# Nanobody mutations against ribosomal protein bS6

The target is small ribosomal subunit protein bS6 from Sediminispirochaeta.

Target sequence: MRTYELTTIFKMSDEEFSKGKEFVSAELEKAGATIKSQEDKGIREFAYPIKKEKRGRYLYLETELNPAKVIDLERAFLLSDSVLKFLFVKKES

Starting nanobody, numbered sequentially along the chain: QVQLVESGGALVQPGGSLRLSCAASGFTSSINSVRWYRQAPGKEREWVAGMYVRSGSTSYEDSVKGRFTISRDDARNTVYLQMNSLKPEDTAVYYCNVLGDKSYWGQGTQVTVSS

In silico complex, binder last:
Amino acid sequence: MRTYELTTIFKMSDEEFSKGKEFVSAELEKAGATIKSQEDKGIREFAYPIKKEKRGRYLYLETELNPAKVIDLERAFLLSDSVLKFLFVKKES
Amino acid sequence: QVQLVESGGALVQPGGSLRLSCAASGFTSSINSVRWYRQAPGKEREWVAGMYVRSGSTSYEDSVKGRFTISRDDARNTVYLQMNSLKPEDTAVYYCNVLGDKSYWGQGTQVTVSS
């Protein structure tokens, strides 16, 4: 288990943001992660559209996660209509 | 201040049933999900079941699917885990967990499944 920072970007409506948060937390937990915190970073405008969106709502998470599961999680997020973009960063101790 | 208190853990025979309760109080921020975890001796804590507040949907770890049911009584601010067809491998301390701005944990309740 390692601590990861995960930034996720969702469509900006409250409904789509809430739906995306539930999807991300469910996938993480099914992969055996323990979510330590989550923080709504607000809406940001993109330099160019992502999946036809000009803006997105950013969610920052801190989670404990088995590194071997990251690839499967990335695949699940790539296939999702709820997640515009994501980035895992391993947190150095 | 958020407080979570589990109850209902007991010694039961294989094939038996238990219902665990988690009384919750003090929530001041929006809640993403309510969950049950368990920890067997010498093992890491593992996720068992979750209920997601916006959708109302539920999800289960594969080994408990079809045997365990998570539910919620909003009037009593209580989350339940109904455990049927219990097996010796279900022996663990069971923890209630709530995800809001951070994870909040109860103290746990012991479930022992033994002949």

All structures and outcomes here come from computation, and none was measured by experiment.

## The target's helix face and strand edge

The first trial, S33A, removes the hydroxyl from a CDR1 serine that only grazes target E29. The mutation is predicted to destabilize the complex and is not kept. The variant cannot be placed reliably, and so faint an original contact does not explain the loss.

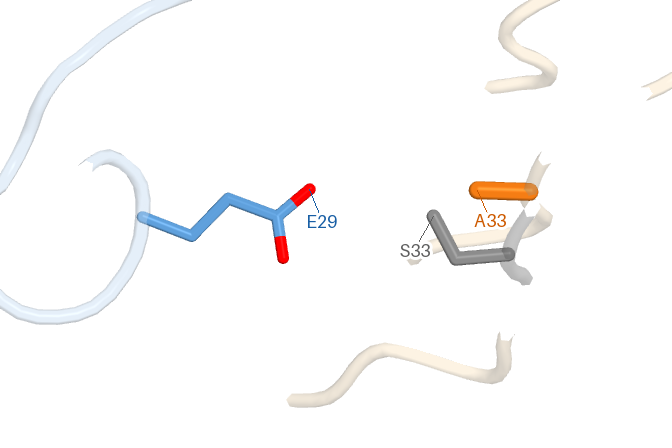
S33A beside target E29, with the old side chain in gray, the new one in orange and target residues in blue. In every panel, a dashed line is a polar contact in that particular model; a bond that most other predictions lack is treated as absent in the text.

Y52F alters a CDR2 tyrosine that rests on target helix residues E22 and A26 and hydrogen-bonds to E29. Modelling suggests essentially unchanged binding, so Y52 stays. The phenylalanine gives up the hydrogen bond but adds contact with target S25, while binder R54 loses some hold on target K19 and E22. These shifts may cancel.

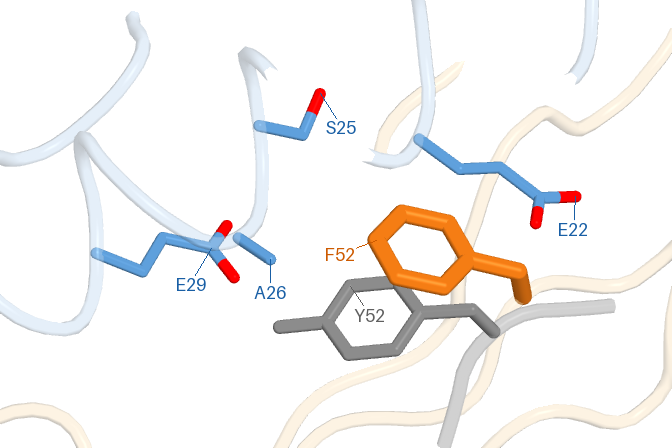
Y52F with target E22, S25, A26 and E29.

In CDR3, S103N replaces a serine whose side chain bonds to the backbone of target I35 and whose main chain pairs with that of K36. Predicted binding drops sharply, and the mutation is discarded. No dependable pose emerges, but the larger amide may crowd this close approach to the strand.

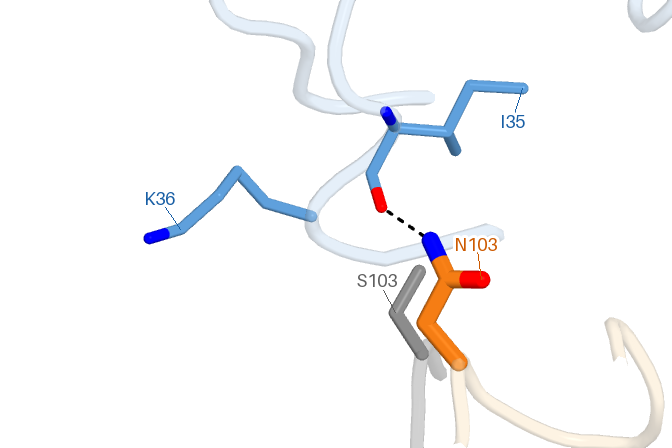
S103N with target I35 and K36.

N32Y puts a phenolic ring in place of a CDR1 asparagine that hydrogen-bonds to target S25. It pushes computed binding downward and is dropped. With the variant's placement uncertain, one possibility is that tyrosine forfeits the asparagine's bond without a good substitute.

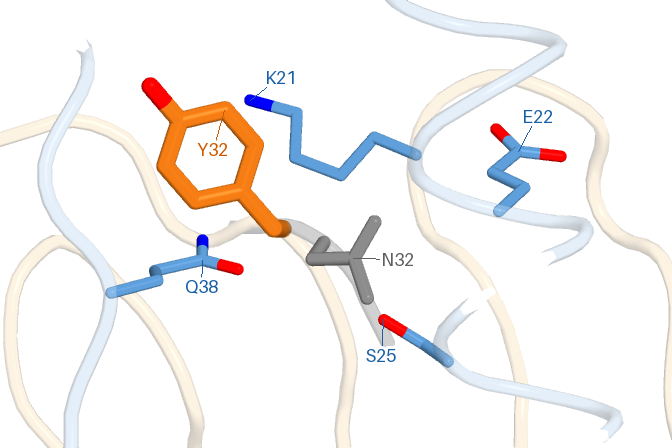
N32Y with target K21, E22, S25 and Q38.

## CDR2 and binder position 99

Y52R exchanges the ring lying against target E22 and A26, and its bond to E29, for a flexible cation. The predicted outcome is a less stable complex, so the starting sequence remains the best design so far. The variant has no trustworthy pose. Despite the nearby glutamates, this site seems to suit a flat ring better than a positive charge.

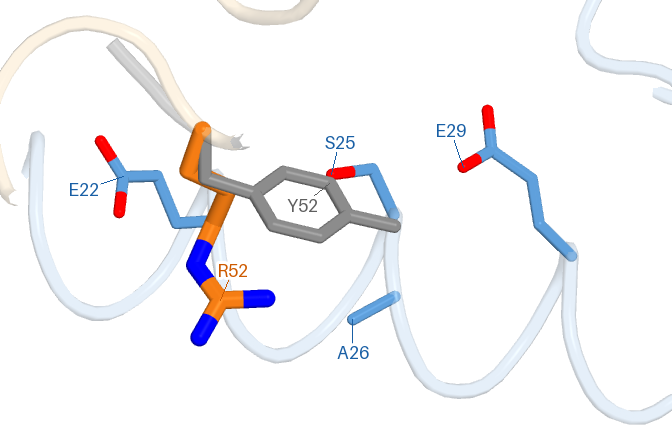
Y52R laid onto the earlier design's pose, with target E22, S25, A26 and E29.

S55R lengthens a CDR2 residue that hydrogen-bonds to target E22 through both side chain and backbone. Calculation suggests about the same binding, and S55 is retained. The arginine forms salt bridges with target E15 and E22 and lies along S18 and K19. However, the serine's bonds vanish, as does the bond from binder N32 to target S25, and other contacts rearrange. The gains probably just offset the losses.

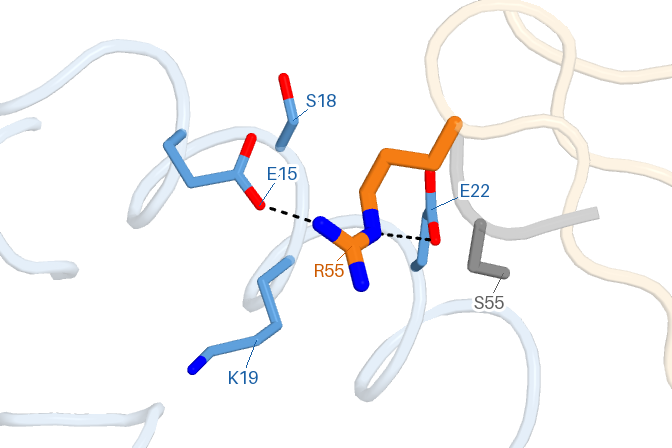
S55R with target E15, S18, K19 and E22.

L99M swaps the CDR3 leucine nestled against target I35 and Q38 for an unbranched side chain. Binding falls steeply in the model, and the leucine stays. The variant's position is unresolved, but since both residues are hydrophobic, the branched shape is likely what matters.

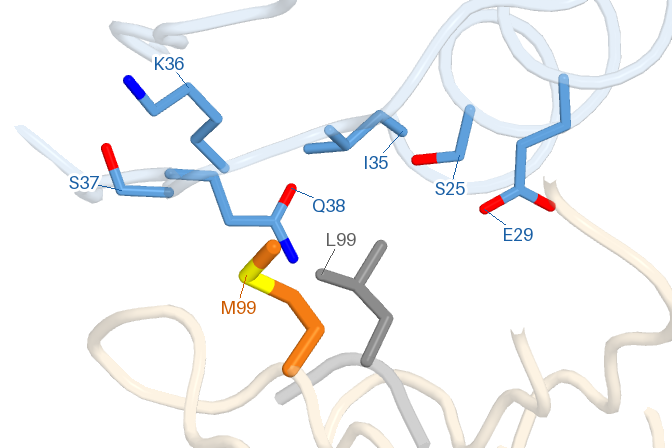
L99M with target S25, E29, I35, K36, S37 and Q38.

R54G strips away a CDR2 side chain that forms salt bridges with target E15 and E22 and touches S18 and K19. The change lowers expected binding and is not adopted. No reliable structure results. Lost contact with the helix and a more flexible loop are both plausible causes.

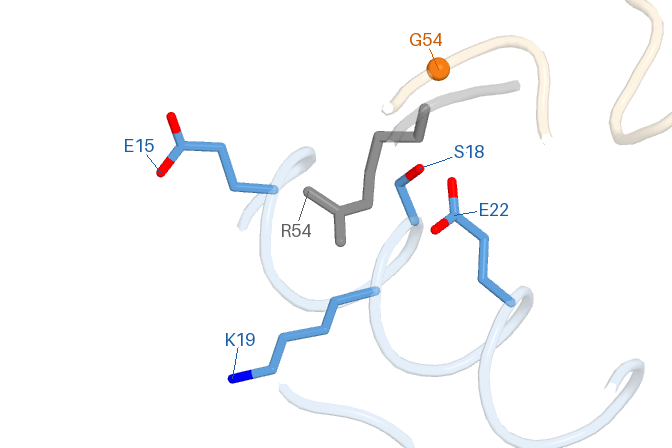
R54G with target E15, S18, K19 and E22.

## Around target S25

N32L trades the binder's amide, and its hydrogen bond to target S25, for a nonpolar group of similar size. The complex is predicted to be destabilized, so the mutation is set aside. The pose is again uncertain, but leucine may bury too little surface to repay the lost bond.

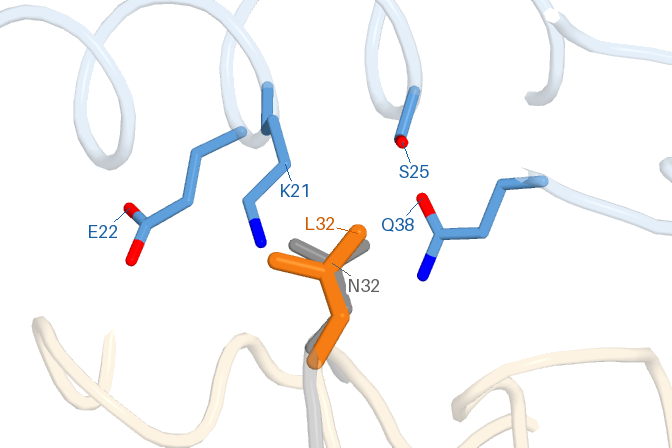
N32L with target K21, E22, S25 and Q38.

N32F replaces the same asparagine, still bonded to target S25, with a plain aromatic ring. Modelling suggests much better binding, and this variant becomes the best design so far. F32 lies against target K21, E22 and S25 on the helix and reaches Q38 on the strand. Binder Y52 now bonds to target S25 and the A26 backbone, while binder R54 loses some contacts. Given the leucine and tyrosine results, the site appears to reward a broad ring with no polar tip.

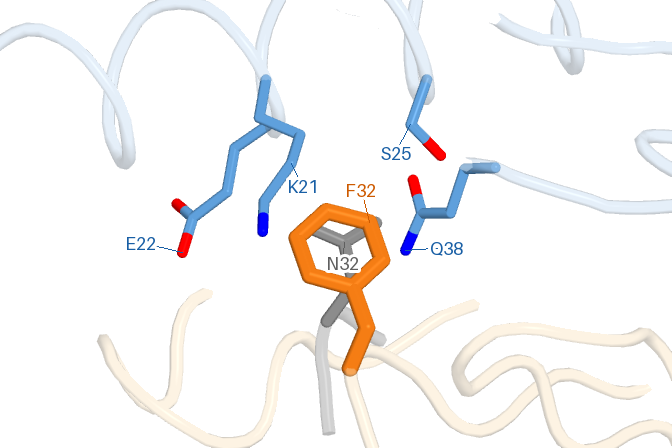
N32F with target K21, E22, S25 and Q38.

Y52F is next tried on the N32F design, where the tyrosine touches target E22 and S25 and hydrogen-bonds to S25 and the A26 backbone. Predicted binding rises, making N32F+Y52F the best design so far. The ring loses both bonds but sits against target E22, S25 and A26. The same mutation was neutral earlier, so its value depends on context. With F32 nearby, continuous nonpolar packing may be worth more than the hydroxyl's bonds.

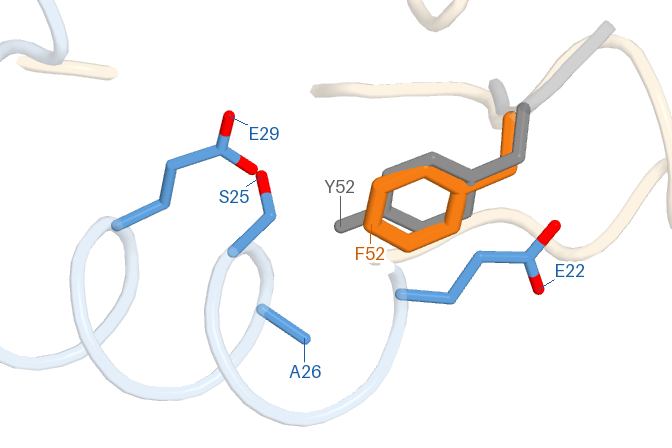
Y52F in the N32F design, with target E22, S25, A26 and E29.

## CDR3 and the surroundings of target Q38

K102R keeps the charge of a CDR3 lysine that merely brushes target K36 and S37. It leaves computed binding about level and is not carried forward. Arginine makes equally little contact, which suggests that this side chain lies mostly outside the interface.

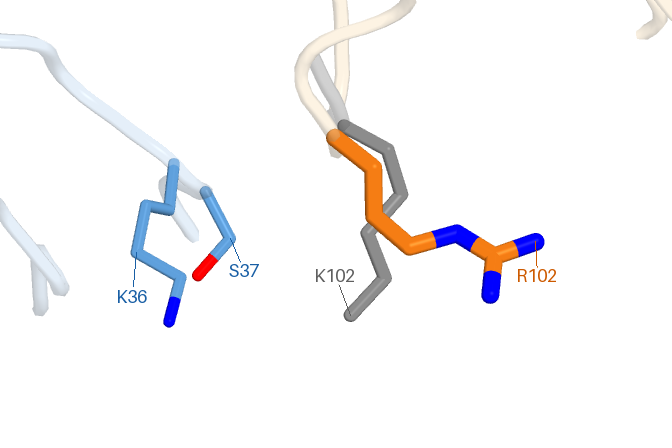
K102R with target K36 and S37.

F32Y adds a hydroxyl to the binder ring that spans target K21, E22, S25 and Q38. The prediction is a strongly destabilized complex, and F32 stays. Tyrosine bonds to the backbone of target K21 and E22 and still touches K21 and Q38, but no longer packs against E22 or S25. Binder R54 also loses its packing against target S18. The hydroxyl apparently pulls the ring out of its seat, consistent with the earlier N32Y result.

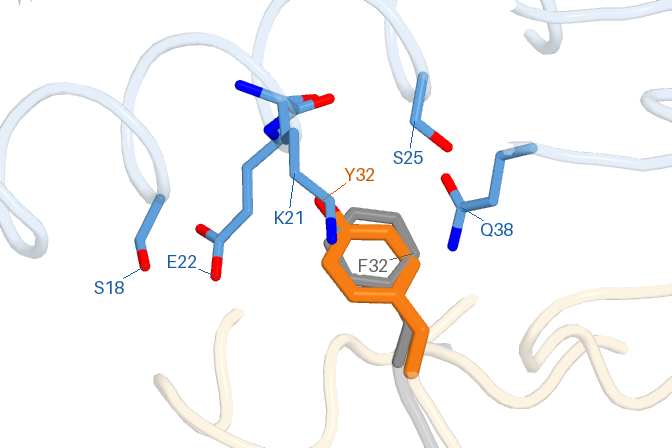
F32Y with target S18, K21, E22, S25 and Q38.

D101E extends a CDR3 aspartate whose main chain hydrogen-bonds to the backbone of target Q38. The model indicates little change in binding, so D101 is kept. Glutamate preserves the bond, as expected for a contact that does not involve the side chain.

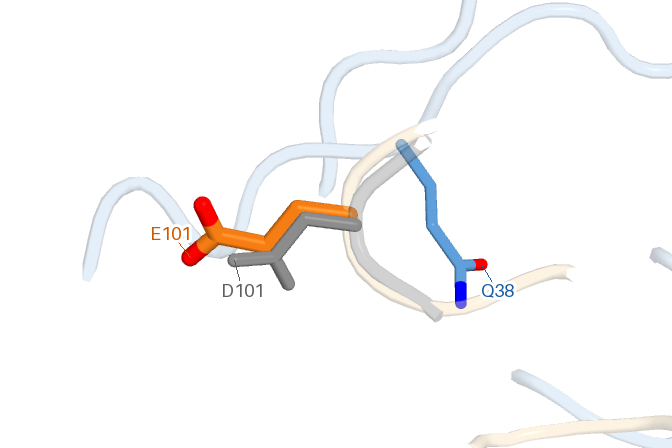
D101E with target Q38.

S103G removes the binder side chain that bonds to the target I35 backbone and, in this design, also leans on K36. Predicted binding holds steady, and the serine remains. Glycine keeps only the main-chain bond to target K36. Together with S103N, this suggests that small size and backbone pairing matter more than the hydroxyl.

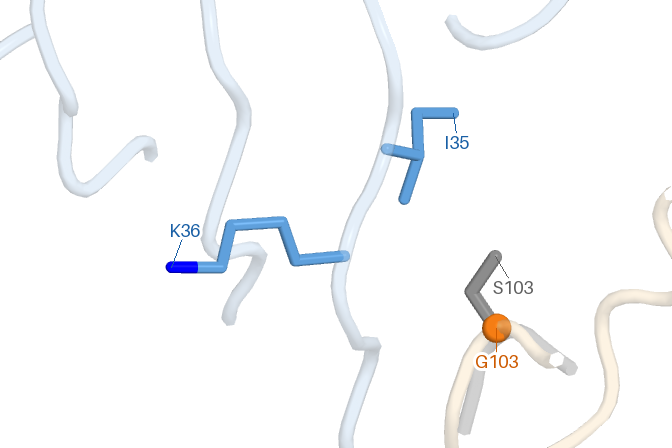
S103G with target I35 and K36.

K102L removes the charge from the binder lysine at the fringe of target K36 and S37. It moves computed binding in neither direction and is not kept. Leucine also only skims these residues, so side-chain chemistry seems to count for little here.

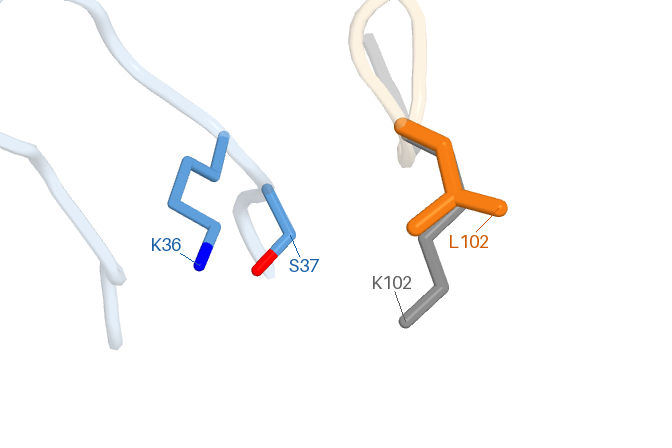
K102L with target K36 and S37.

## What the target wants from a binder

The best design overall is N32F+Y52F. It is predicted to bind far better than the starting nanobody, with moderate confidence in the modelled interface.

Final sequence: QVQLVESGGALVQPGGSLRLSCAASGFTSSIFSVRWYRQAPGKEREWVAGMFVRSGSTSYEDSVKGRFTISRDDARNTVYLQMNSLKPEDTAVYYCNVLGDKSYWGQGTQVTVSS

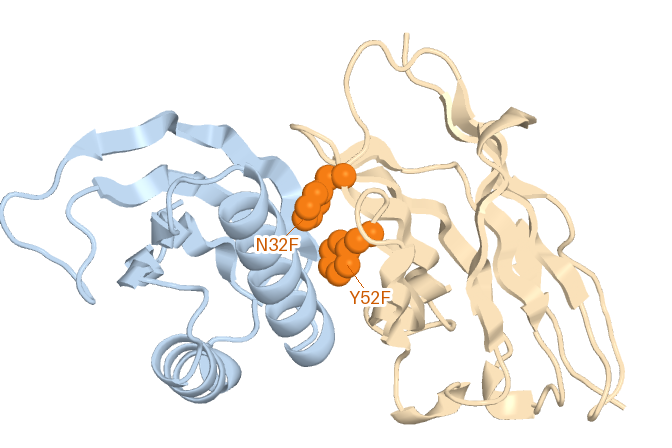
The final complex, with the target in pale blue, the binder in pale orange and the side chains of N32F and Y52F as orange spheres.

On the target helix, the predictions favor nonpolar aromatic rings over K21, E22, S25 and A26. Binder position 32 does best with phenylalanine, which bridges to target Q38, and phenylalanine is then preferred at position 52 as well. Polar contacts flank these rings. Binder R35 forms a salt bridge with target E29, which binder W47 also touches, though neither binder position was varied. Binder S55 bonds to target E22. Arginine is favored over glycine at binder position 54, although in the final model it contacts target S18 and no longer forms its original salt bridges.

Along the target strand, the predictions favor leucine at binder position 99 against I35 and Q38, backbone hydrogen bonds from binder positions 100, 101 and 103, and a small residue at 103. Positions 101 and 102 tolerate the substitutions tried.

The predictions argue against tyrosine or leucine at binder position 32, alanine at 33, arginine at 52, methionine at 99 and asparagine at 103. Additional salt bridges or hydrogen bonds bring no predicted gain here when they displace existing contacts, and the fit of the rings appears to matter more.